A proline on one of the target's helices made a natural landmark, because side chains from all three binding loops of the starting nanobody gathered around it. The target was a DUF309 domain-containing protein from Pseudomonadota.

Here is its sequence: MTDAEFLAALESARLSPAEFGHRAHLRAAWLYLSGRPFLEACIAMRDSLQRFAASIGKAGLYHETITLAFMSLVAEQMARHPGADWQTLLRLEPELCERDLLSRYYSPERLQDAAARHVLLLNPRAAQEGKEAAST

And here is the starting nanobody: QVQLQESGGGLVQAGGSLRLSCAASGSSISLYTMGWYRQAPGKQRELVAHSFRNGRTYYADSVKGRFTISRDNAKNTVYLQMNSLKPEDTAVYYCNAQEMLGIGLLETYWGQGTQVTVSS

In silico complex, binder last:
Amino acid sequence: MTDAEFLAALESARLSPAEFGHRAHLRAAWLYLSGRPFLEACIAMRDSLQRFAASIGKAGLYHETITLAFMSLVAEQMARHPGADWQTLLRLEPELCERDLLSRYYSPERLQDAAARHVLLLNPRAAQEGKEAAST
Amino acid sequence: QVQLQESGGGLVQAGGSLRLSCAASGSSISLYTMGWYRQAPGKQRELVAHSFRNGRTYYADSVKGRFTISRDNAKNTVYLQMNSLKPEDTAVYYCNAQEMLGIGLLETYWGQGTQVTVSS
């Protein structure tokens, strides 16, 4: 599937959950960030994720904090690796496709705050201190 | 998709111990970050402990050294061992399962809760 065919399928909600795993999320993020300014890429990503969630009967799954944090992480790695496509980024930064990627930045409790689904939440000062003390 | 049922709550004297169980059905706990939360009357629900899929654990400061979260994948069950209980540990305890279904989409499930009451 070409990049154009992939985005068309995503934006028309024709991808199944099996076709839209973590690698496909990175591909979508990279394509949107490559083609437009950051905020416009975030809007495109949000719209596609909301359509996907609705298409599988789970419209409530969309999560703004996770989405914007992920887009920021991908954009940062694109800046650190100029000229890399998403497959090269995954090879250089395999953490971008980890299921628990955002747990490095947000506690599960923070992500459960109902506001996090609708806005980008920042971490409280206490969470910043706890993050420094966390062990793997 | 996953259903969670807590058990093991009850009355206990301060300094005592309880072990909570969270039996999961419909899906494997291996797919989720599992957690325990608690809610005292008139307070917000607060984190107690997490068990991440990679084996890492996290505890709220108020329970560190006293509580232990663990998993038994063969029984599809998560436990909370609570030692040195204090009256301030009195709450309804909830089991939670959380997973990112692709980044940007958060799936979460809650049990119905089990009451823990610690008398002084």

That proline was Pro108. Beyond it, the binder's third loop, CDR3, ran across a largely nonpolar patch that included target Leu61, Ile66, Phe70 and Leu111, with charged residues such as Arg99 and Arg117 nearby. Every structure and binding effect here came from computation, not measurement.

Trial 1 put glutamine in place of Glu99, in the binder's CDR3, and was predicted to bind better than the start. The glutamate had formed a salt bridge with target Arg99, whereas the glutamine found no lasting partner, so the contacts did not explain the gain. This variant became the current lead.

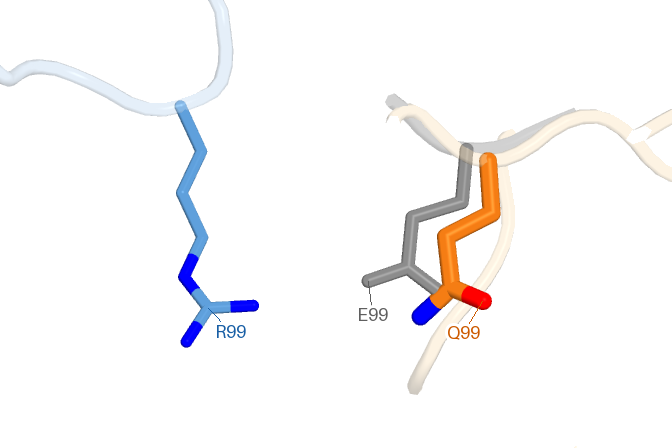
Glutamine (orange) in place of binder Glu99 (gray), with target Arg99 in blue. Here and below, any dashes link polar atoms that lie close in one sampled model; the text goes by what most predictions agree on, which may be fewer bonds.

In trial 2, alanine in place of Ile103, also in CDR3, ranked better and was carried forward. The alanine still touched target Phe70, and its backbone hydrogen bond moved from His25 to His22. Nearby, binder Met100 reached Phe70, and binder Gly104 gained a backbone hydrogen bond to target Thr67. A smaller side chain may have let the loop settle more closely.

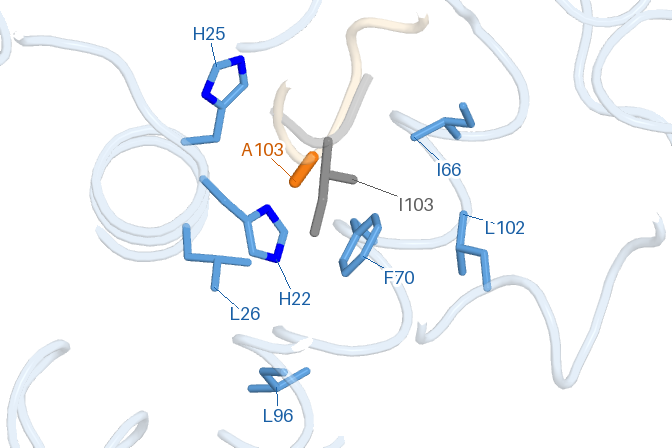
Alanine in place of binder Ile103, near target His22, His25 and Phe70.

Trial 3 tried lysine in place of Leu106 in CDR3, and the predicted effect was strongly negative. The leucine had nestled against target His63, Ile66 and Leu111, while its backbone hydrogen-bonded to Leu61 and Arg117. With lysine, the binder could not be placed reliably, plausibly because burying a charge there was costly. The leucine stayed.

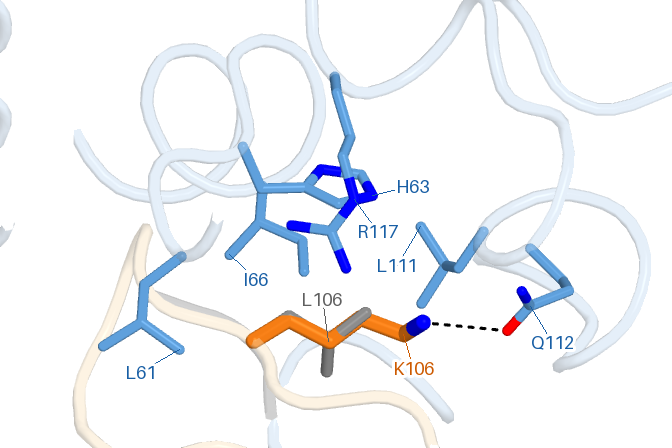
Lysine in place of binder Leu106, with target His63, Ile66, Leu111 and Arg117.

Next door, trial 4 put isoleucine in place of Leu105 and ranked worse than the current lead. Leucine had touched target Leu49, Phe52, Leu61 and Tyr62; isoleucine kept only Phe52 and Leu61. These isomers are similarly greasy, but isoleucine branches closer to the backbone, so shape probably made the difference.

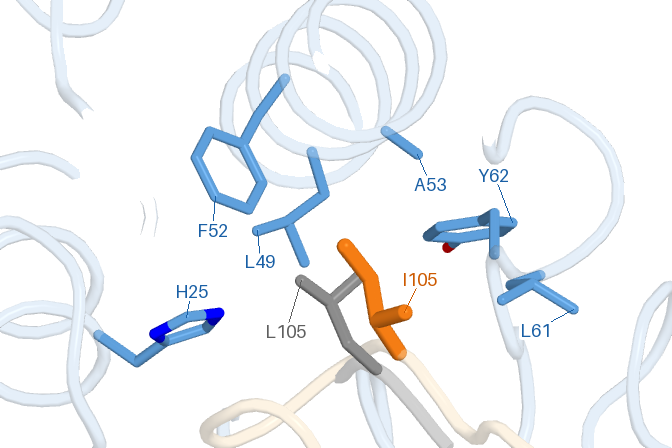
Isoleucine in place of binder Leu105, among target Leu49, Phe52, Leu61 and Tyr62.

Trial 5 combined tyrosine in place of His50, in CDR2, with glutamine in place of Gly104, in CDR3. The pair was predicted to destabilize the complex. Tyrosine rested on target Pro108, as histidine had. Glutamine reached target Met45, Leu49 and Phe70, but lost the glycine's backbone pairing with His63. That loss may have mattered, although the effects of the two mutations could not be separated.

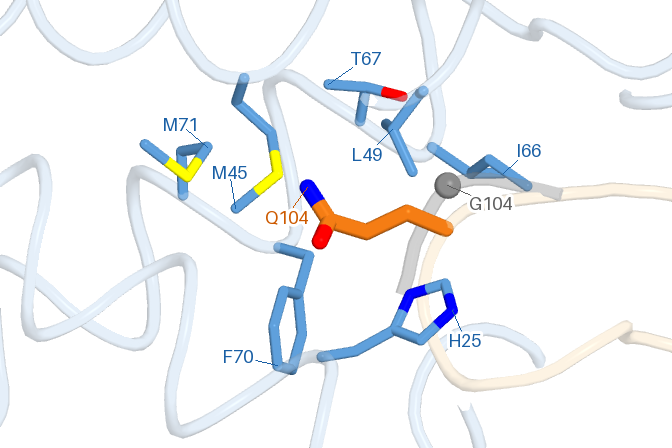
Glutamine in place of binder Gly104, with target Met45, Leu49, Thr67 and Phe70.

Trial 6 brought isoleucine in place of Arg56, in CDR2, and proline in place of Leu106, and it ranked far worse. The arginine had lain against Ser135 and Thr136 at the target's tail, but no trustworthy arrangement emerged for the variant. Proline lacks the amide hydrogen that a backbone pairing with target Leu61 could need, which made it a suspect, though it was not tested alone.

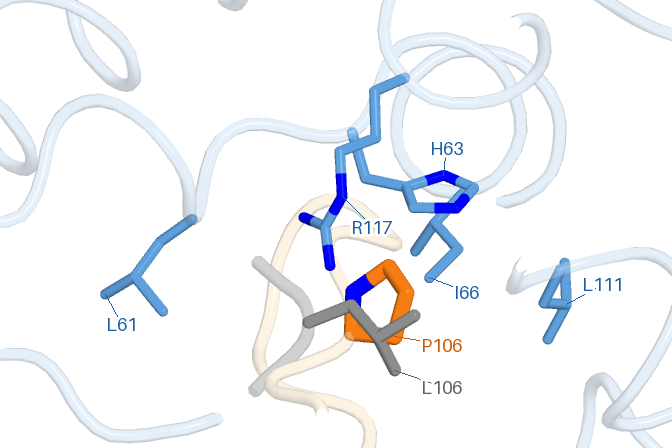
Proline in place of binder Leu106, laid onto the earlier design's pose beside target Leu61, Ile66 and Leu111.

With glutamate in place of Leu106, trial 7 was predicted to bind much worse than the current lead. The glutamate kept the backbone pairing with target Leu61 and even formed a salt bridge with Arg117, but it lost the packing against His63 and Leu111. Apparently, a charge pair could not repay the loss of a snug nonpolar fit.

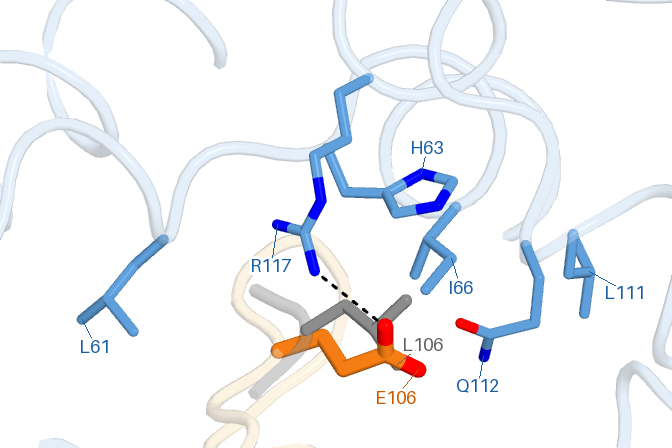
Glutamate in place of binder Leu106, with target Ile66, Leu111 and Arg117.

Trial 8 put methionine in place of Gln98, early in CDR3, and was predicted to stabilize the complex. Glutamine had touched target Pro108 and hydrogen-bonded to its backbone. Methionine gave up that bond but lay across Pro108, Leu111 and Gln112, a surface that seemed to suit a flexible, nonpolar chain. The mutation joined the current lead.

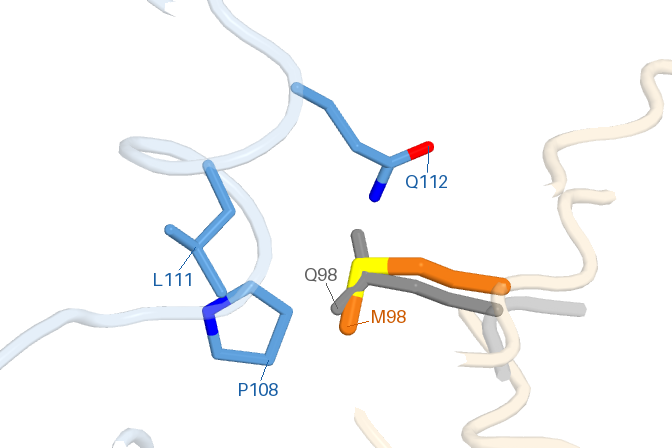
Methionine in place of binder Gln98, beside target Pro108, Leu111 and Gln112.

In trial 9, glutamine in place of Leu106 had a large negative predicted effect. It preserved the backbone bonds and added a hydrogen bond to target Arg117, yet both it and binder Met98 were out of touch with target Leu111. Since glutamine is neutral, charge alone could not account for the results at this position. The common thread appeared to be the loss of leucine's hydrophobic packing.

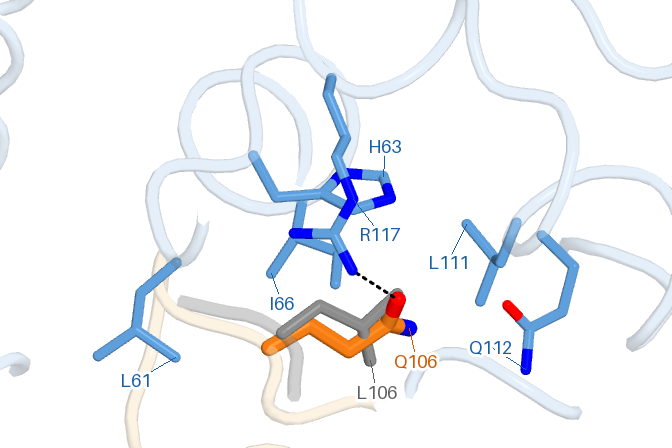
Glutamine in place of binder Leu106, with target His63, Ile66, Leu111 and Arg117.

Trial 10, with tyrosine in place of Ala103, ranked worse. The ring kept target Phe70, spread onto His22, His25, Leu96, Cys97 and Leu101, and hydrogen-bonded to the target's backbone. Those added contacts did not explain the decline. Still, alanine had now outranked both isoleucine and tyrosine, suggesting that bulk here carried a cost.

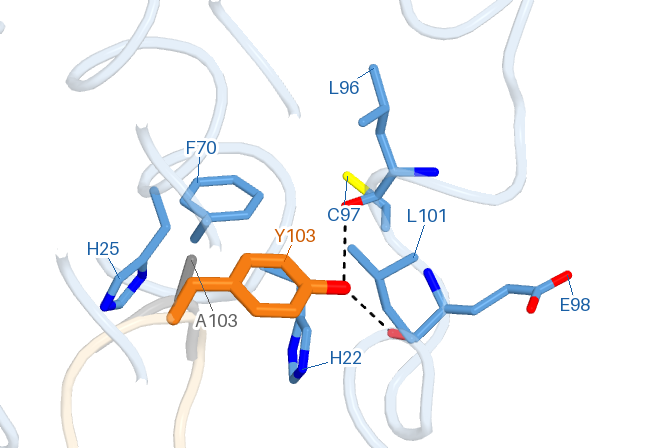
Tyrosine in place of binder Ala103, among target His22, His25, Phe70 and Leu96.

Trial 11 put threonine in place of Tyr109, at the end of CDR3, and predicted binding was essentially unchanged. The tyrosine had only grazed target Lys58, and threonine made no persistent contact. Binder Glu107 lost its salt bridge to Lys58 while hydrogen bonds appeared elsewhere, perhaps in compensation. The current lead kept its tyrosine.

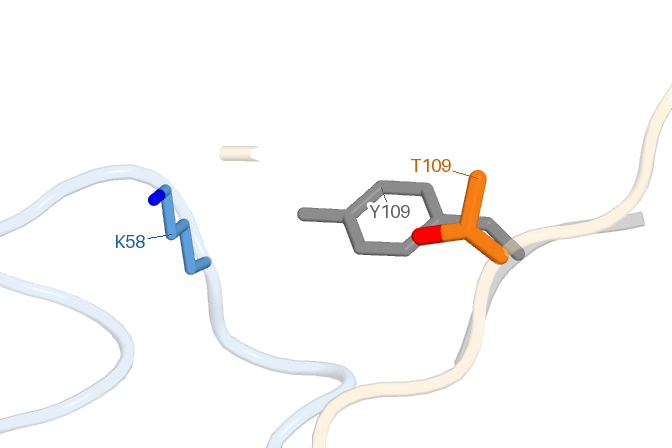
Threonine in place of binder Tyr109, with target Lys58.

For trial 12, aspartate in place of Thr108 in CDR3 was predicted to destabilize the complex. Packing against target Gln112 gave way to a hydrogen bond, and binder Met98 lost contact with target Leu111. A carboxylate is costly to strip of water, and the new bond may not have covered that cost.

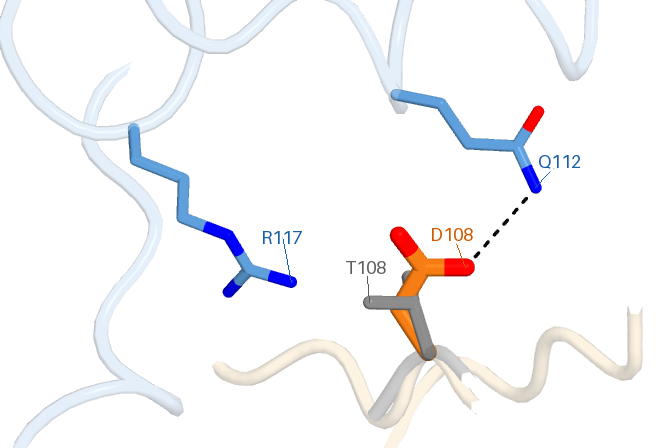
Aspartate in place of binder Thr108, near target Gln112 and Arg117.

Trial 13 paired glutamate in place of Leu31, in CDR1, with valine in place of Thr108. The predicted effect was positive, and both entered the current lead. The leucine had had no regular partner, whereas the glutamate formed a salt bridge with target Arg99. Valine, shaped like threonine but without its hydroxyl, still leaned on target Gln112. Either mutation, or both, could have supplied the gain.

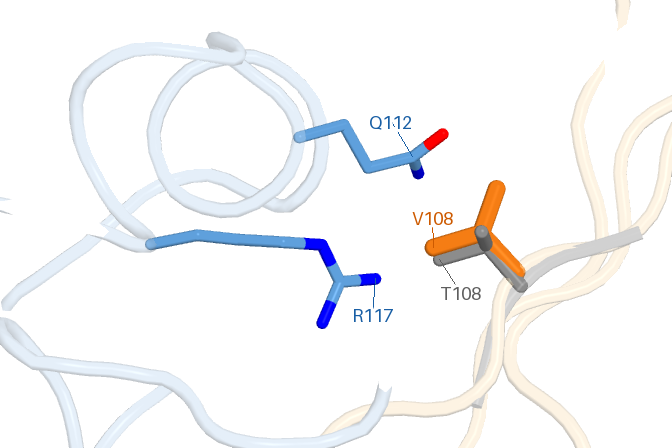
Valine in place of binder Thr108, near target Gln112 and Arg117.

In trial 14, proline in place of Gly104 ranked far worse. The ring pressed against target His25, Leu49 and Thr67, and the pairing with His63 survived, but the backbone hydrogen bond to Thr67 disappeared. Glutamine had also cost this position a backbone bond, so the loop probably relied on glycine's small size and flexibility to make both.

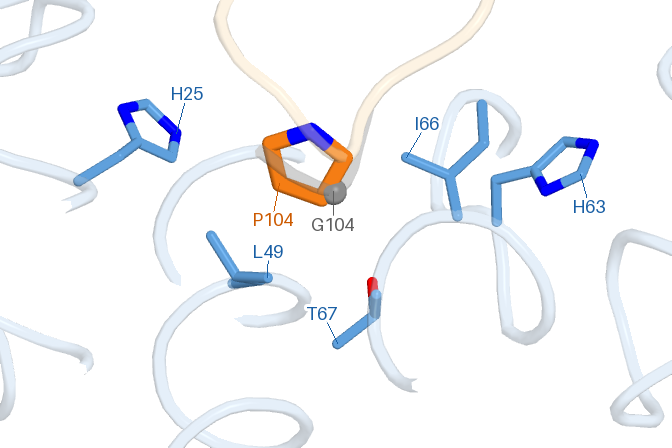
Proline in place of binder Gly104, among target His25, Leu49, His63 and Thr67.

With asparagine in place of Met98, trial 15 was predicted to bind worse. The shorter, polar side chain retained target Gln112 but no longer reached Pro108 or Leu111. As with the original glutamine, the comparison suggested that methionine's nonpolar reach was useful.

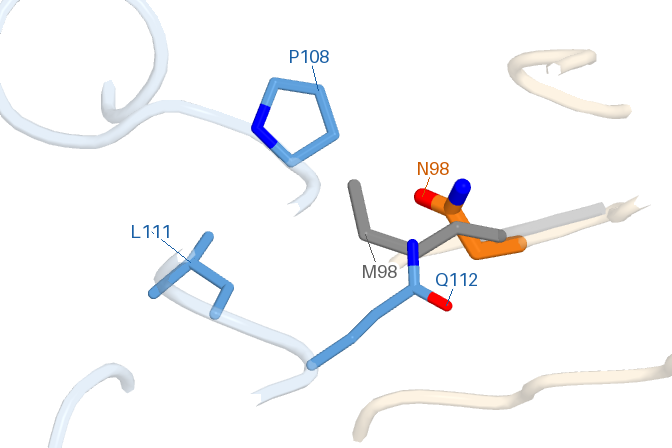
Asparagine in place of binder Met98, beside target Pro108, Leu111 and Gln112.

Trial 16 put glutamine in place of Arg53, in CDR2, and ranked about level with the current lead. The arginine had formed a salt bridge with target Asp100 while sitting near the positive charge of Arg99. Glutamine merely brushed Arg99. Removing an attraction and a repulsion together may have evened out, and the arginine stayed.

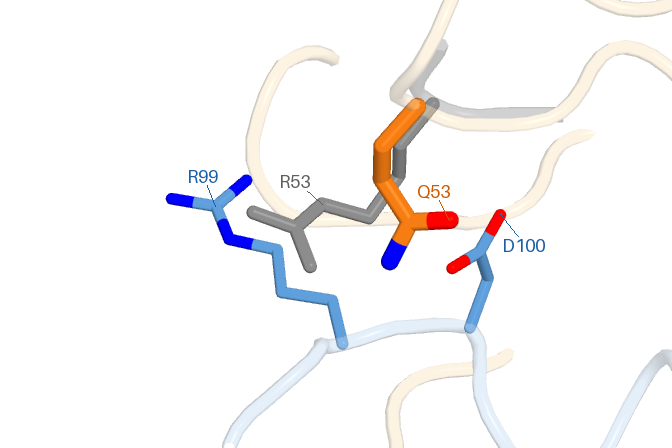
Glutamine in place of binder Arg53, with target Arg99 and Asp100.

The best design overall was therefore the one from trial 13: QVQLQESGGGLVQAGGSLRLSCAASGSSISEYTMGWYRQAPGKQRELVAHSFRNGRTYYADSVKGRFTISRDNAKNTVYLQMNSLKPEDTAVYYCNAMQMLGAGLLEVYWGQGTQVTVSS

It carried glutamate in place of Leu31, methionine in place of Gln98, glutamine in place of Glu99, alanine in place of Ile103 and valine in place of Thr108. It ranked far better than the start, and its interface was predicted with confidence.

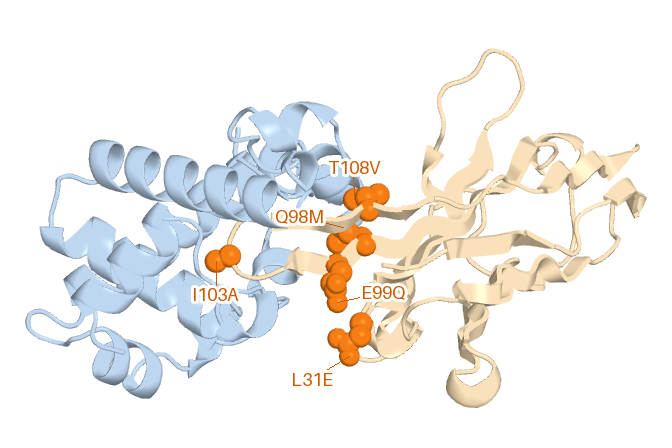
The whole final complex, with the target pale blue, the binder pale orange and the side chains that differ from the start as orange spheres.

So what did this target want from a binder? The predictions favored a CDR3 that combined backbone hydrogen bonds with well-fitted nonpolar side chains. At its heart were a small residue at binder position 103, glycine at 104, and leucines at 105 and 106, the latter seated against target His63, Ile66 and Leu111. They also favored a long, nonpolar methionine at 98, covering target Pro108 and Leu111, and glutamine over glutamate at 99. Glutamate at 31 and valine at 108 were favored as a pair, while binder positions 53 and 109 tolerated the mutations tried.

The predictions argued against polar or charged side chains at binder position 106, isoleucine at 105, proline at 104, bulk at 103, a short polar residue at 98 and aspartate at 108. Above all, they disfavored gaining new contacts at the expense of the loop's close nonpolar fit.